The binder, a nanobody, covers a patch of β-strands and neighbouring loops on a spore coat protein U domain-containing protein from Alphaproteobacteria. All structures and binding outcomes here are computed, and none has been measured.

Target sequence: MQLSKVAALALIASCPSLLSVSRAAAVSECSISGTLADWGENSTADIDLTSGGSCQLPIKIRGTVSGSDISQKPSHGKLKRLNLSTFEYKAKAKYKGSDTFAIKATGQGPTASGTSVITVHATIK

Starting binder: QVQLQESGGGLVQTGGSLRLSCKASGRTFSSYDMAWSRQAPGKQREFVASINTTGSITYYSGSVKGRFTVSRDNAKETVYLQMNDLKPEDSAVYYCAAGSKSDGTYDEADVDYWGRGTQVTVSS

Numbering runs sequentially along each chain, without an antibody scheme. Mutations are always in the binder, and each step is compared with the baseline, the best design so far.

At the start, binder residues S56, T58 and Y60, in and just after CDR2, make backbone hydrogen bonds with target I32, G34 and L36, pairing like strands in a sheet. Framework F47 rests on target L36, and framework K65 forms a salt bridge with target D46. In CDR3, D103 and D107 pair with target K60 and R62.

Step 1. With S56R/Y59W/D103F introduced, predicted affinity rises, and all three are carried forward. In CDR2, R56 keeps the backbone bond to target I32 and adds a salt bridge with target E29. The larger ring of W59 covers target I32 as well as G34 and K60. In CDR3, F103 gives up the salt bridge to target K60. The CDR2 contacts plausibly outweigh that loss, though no mutation is isolated.

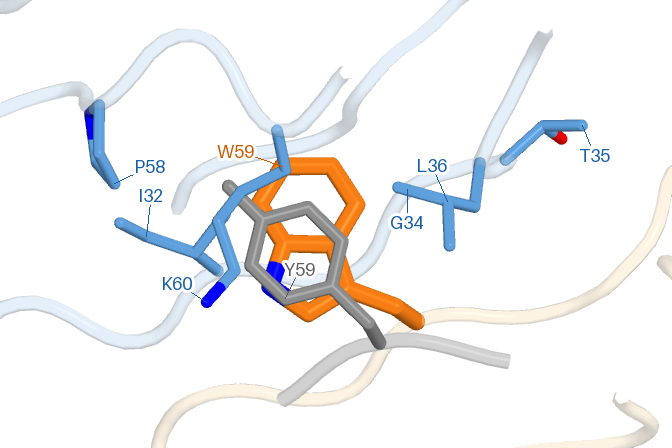
Y59W, with the old side chain in gray, the new one in orange and target residues, including I32, G34 and K60, in blue. The close-ups each come from a single predicted structure, whose polar contacts are dashed; a bond that most other predictions lack is treated as absent in the text.

Step 2. For the CDR3 variant T105S/Y106F, binding probably deteriorates, so the baseline stands. S105 lies against target I61 and R62 and bonds to the R62 backbone, where threonine only grazed target L36. The ring at 106 remains marginal, brushing target L36 instead of R62. These contacts do not explain the decline.

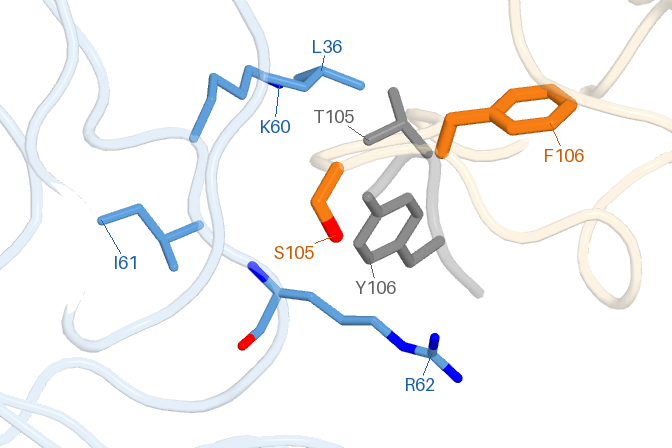
T105S/Y106F beside target L36, K60, I61 and R62.

Step 3. Carrying R56T/I57L, the binder is predicted to interact far more weakly, and both are dropped. T56 retains the backbone bond to target I32 but, being short and neutral, loses the salt bridge with target E29. L57 sits against target I32 as isoleucine did. The lost arginine is the more visible cause, although leucine may also fit the paired strand less well.

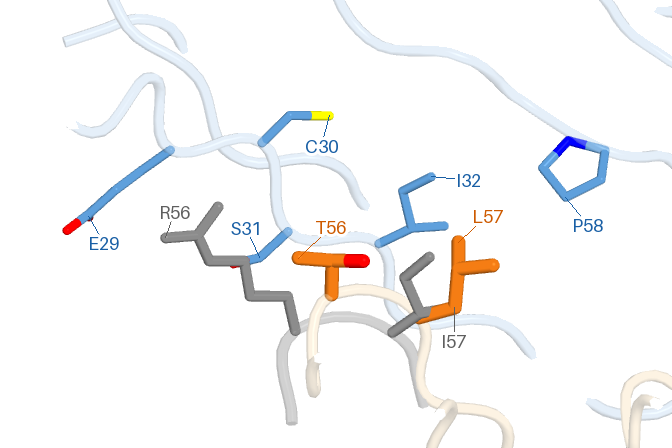
R56T/I57L beside target E29, S31 and I32.

Step 4. Variant R56M/S102Y behaves as a weaker binder in the model and is set aside. M56 lies along target E29, C30 and S31 but has no charge to offer the glutamate. In CDR3, Y102 leans on target K60, which serine hardly reached. Extra packing apparently does not make up for the positive charge at 56.

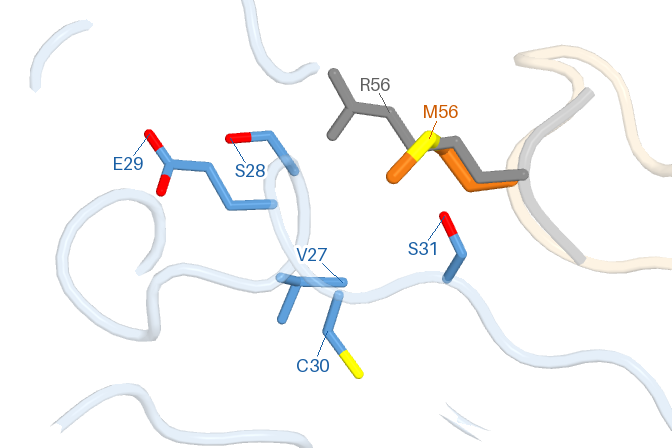
R56M beside target E29, C30 and S31.

Step 5. With F103Q/D107Y introduced, computed affinity holds steady, and the baseline is unchanged. Q103 skims target R62 and G63, where phenylalanine had no lasting contact. D107 only brushes target R62 in this baseline, whereas Y107 rests against it and bonds to its backbone. Binder Y106 also settles on target L36, yet these CDR3 contacts bring no net gain.

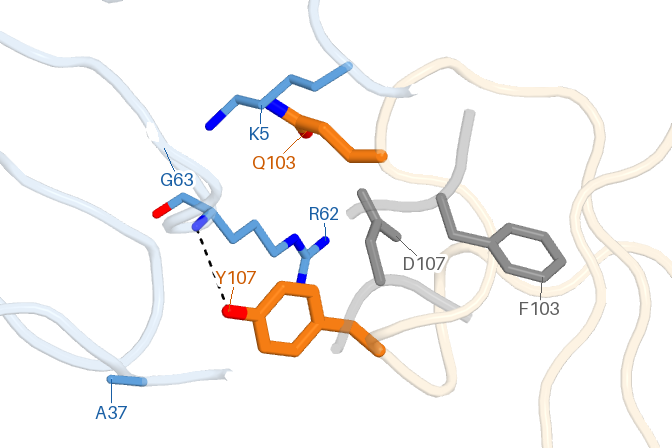
D107Y/F103Q with target R62 and G63.

Step 6. For R56I/T58I/Y106F, predicted binding deteriorates sharply, and the variant is discarded. The model cannot place it reliably, so its contacts are unknown. The mutations remove the charge facing target E29 and the hydroxyl that bonded to target S33, and alter a peripheral CDR3 ring. Isoleucine may be too bulky at 58, but the causes cannot be separated.

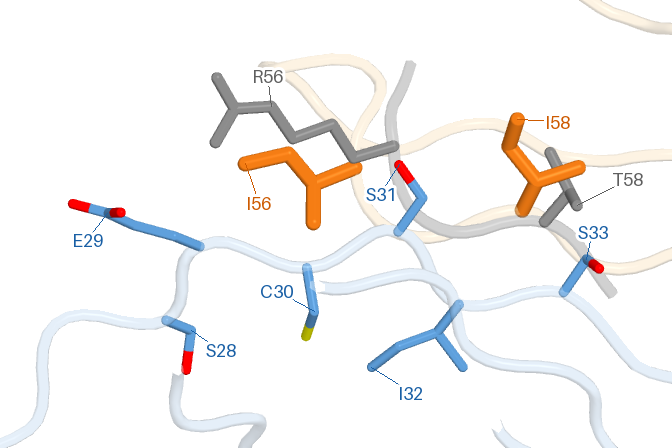
R56I/T58I with target E29, I32 and S33.

Step 7. Carrying F103D/T105S, the binder is expected to interact more strongly and becomes the baseline. The restored D103 forms a salt bridge and a backbone hydrogen bond with target K60, while S105 merely grazes target L36 and K60. The charge pair is the likelier contributor, since T105S was also in the weaker variant of step 2.

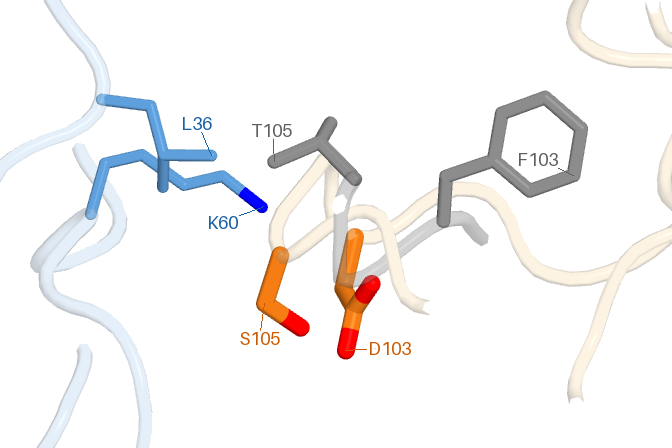
T105S/F103D near target L36 and K60, with the old binder laid onto the new pose.

Step 8. Variant T58V/Y106N is modelled as an improved binder, and both mutations are kept. V58 preserves the backbone bonds to target I32 and G34 and sits against target S33, trading threonine's hydroxyl for a methyl group. Valine has nearly the same shape and favors β-strands, which may suit this spot. N106 loses a faint contact with target L36, and binder R56 regains its salt bridge with target E29, absent from the step 7 model. Neither mutation can take sole credit.

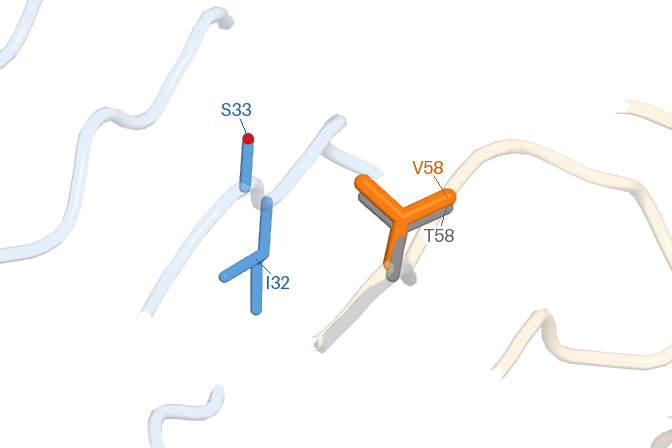
T58V beside target I32 and S33.

Step 9. With G104D/S105I introduced, predicted affinity stays level, so neither is adopted. Both CDR3 positions go from brushing target L36 and nearby basic residues to making no stable contact. Binder R56 and D103 exchange their salt bridges for hydrogen bonds involving backbone atoms, still with target E29 and K60. Those bridges therefore seem replaceable.

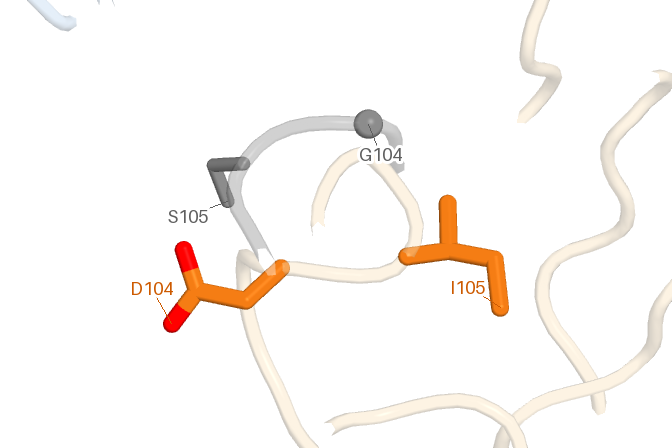
G104D/S105I, with the old binder laid onto the new pose and no target residue near enough to draw.

Step 10. For R56T/W59Y/G104S, binding probably deteriorates greatly, and the baseline stays. T56 loses target E29 and S31, Y59 loses target I32 and P58, and S104 has no settled partner. The binder shifts, breaking the bridge from its D103 to target K60. New hydrogen bonds from binder K65 to target T35 and T44 evidently do not compensate for shrinking two CDR2 side chains.

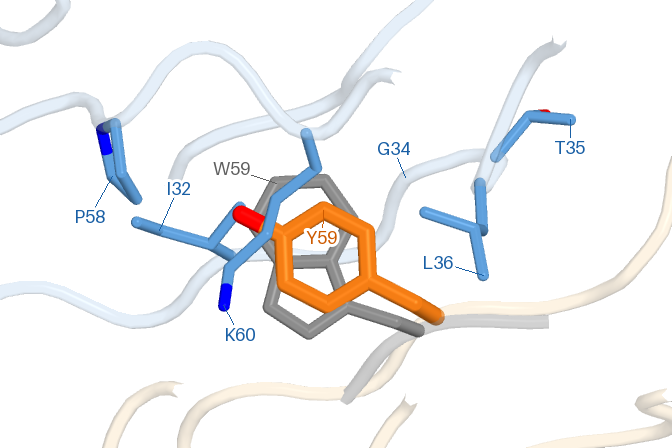
W59Y beside target I32, G34, T35, P58 and K60.

Step 11. Carrying D103R/S105Y, the binder matches the baseline in predicted strength and does not replace it. R103 loses the salt bridge and only skims target K60, while Y105 is as peripheral as serine. Binder N52 and T54 pick up contacts with target E29, which may offset the loss. Even a charge reversal at 103 can thus be tolerated.

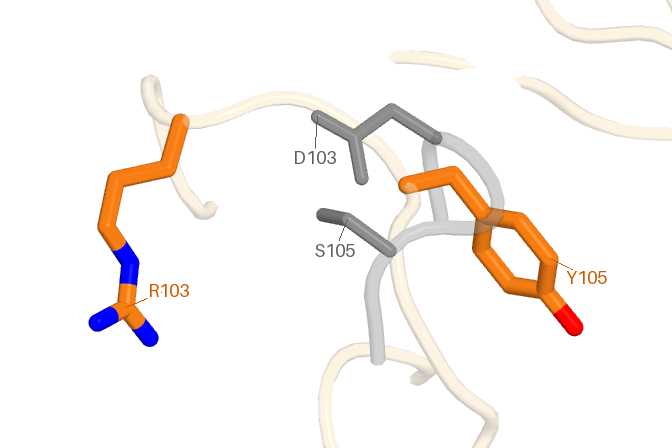
S105Y/D103R, with the old binder laid onto the new pose and no target residue within drawing range.

Step 12. Variant R56K/G104T is computed to be equivalent to the baseline, which is retained. K56 keeps its contacts with target S31 and I32 but bonds to the backbone of target S28 instead of pairing with E29. T104 grazes target K60, the binder shifts, and its D103 loses its salt bridge. This suggests that a long, positive side chain at 56 matters more than one particular ion pair.

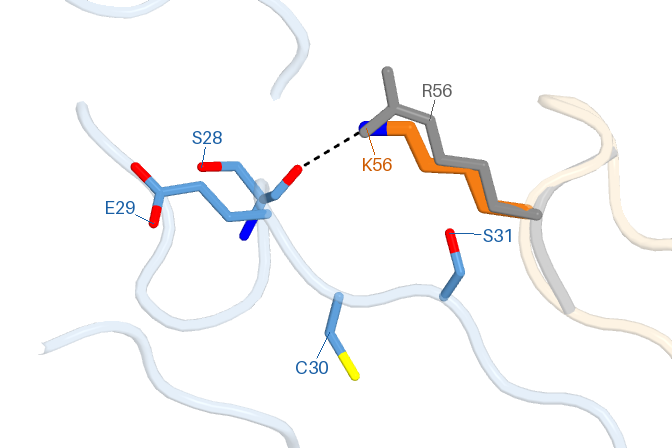
R56K beside target S28, E29 and S31.

Step 13. With T54F/V58D/S105N introduced, predicted affinity falls steeply, and none is kept. No dependable complex emerges. Binder T54 and S105 had little or no target contact, whereas V58 paired with target I32 and G34. Aspartate is charged and a poor strand former, making it the leading suspect, though this is an inference.

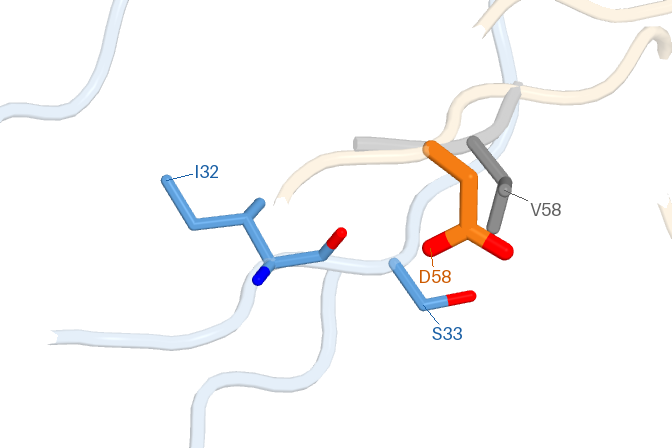
V58D with target I32 and S33.

Step 14. For S31T/W59Y, binding is expected to weaken, so the baseline holds. Binder position 31, in CDR1, stays clear of the target with either residue. Y59 still covers target G34, T35 and K60 but misses I32 and P58, and binder K65 again bonds to target T35 and T44. The loss most likely reflects the smaller ring covering less nonpolar surface.

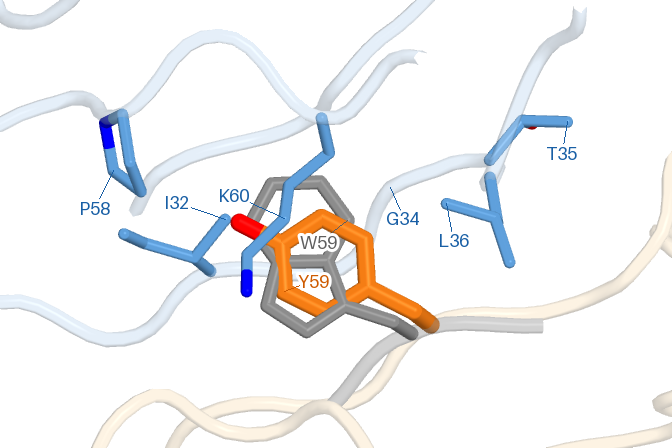
W59Y with target I32, G34, T35, P58 and K60.

Step 15. Carrying V58E/D103W, the binder has a much weaker predicted interaction and is set aside. E58 keeps the backbone bonds to target I32 and G34 but no longer rests on S33. W103 gives up the salt bridge with target K60, and the binder shifts. Since position 103 tolerated other changes, a long, charged residue at 58 is the more probable cause.

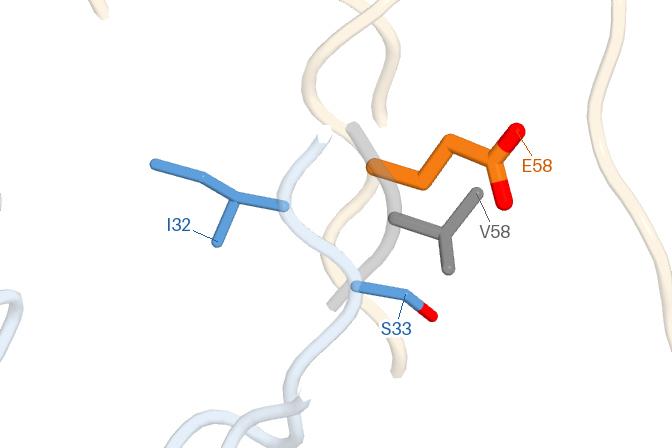
V58E beside target I32 and S33.

The best design is the one from step 8, carrying S56R/T58V/Y59W/T105S/Y106N. It is predicted to bind far better than the starting nanobody, with a confidently modelled interface.

Final binder: QVQLQESGGGLVQTGGSLRLSCKASGRTFSSYDMAWSRQAPGKQREFVASINTTGRIVWYSGSVKGRFTVSRDNAKETVYLQMNDLKPEDSAVYYCAAGSKSDGSNDEADVDYWGRGTQVTVSS

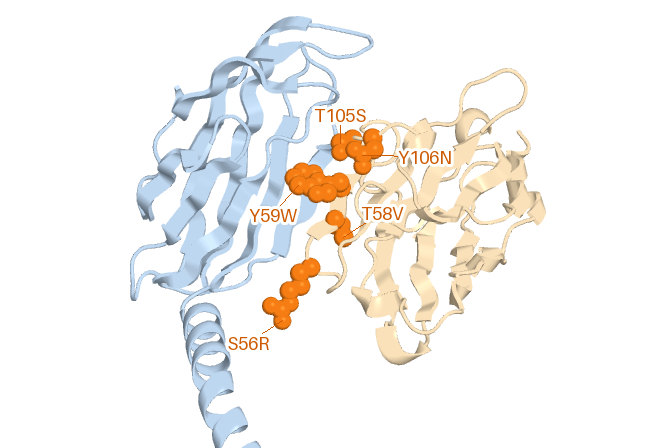
The final complex, with the target in pale blue, the binder in pale orange and side chains that differ from the start as orange spheres.

For this target, the predictions favor an interface carried by binder positions 56 to 60, with backbone pairing to target I32, G34 and L36. Position 56 does best with a long, positive side chain, arginine or lysine, near target E29. Position 58 suits a small β-branched residue, valine or threonine, beside target S33. At 59, tryptophan is preferred, spanning target I32, G34, T35, P58 and K60. Binder I57 and F47 supply nonpolar contacts with target I32 and L36, respectively. CDR3 is more forgiving: aspartate at 103 complements target K60 but is not essential, and added contacts with target R62 bring no predicted gain. The choices to avoid, all seen alongside other mutations, are neutral replacements at 56, acidic or larger residues at 58, and a smaller ring at 59.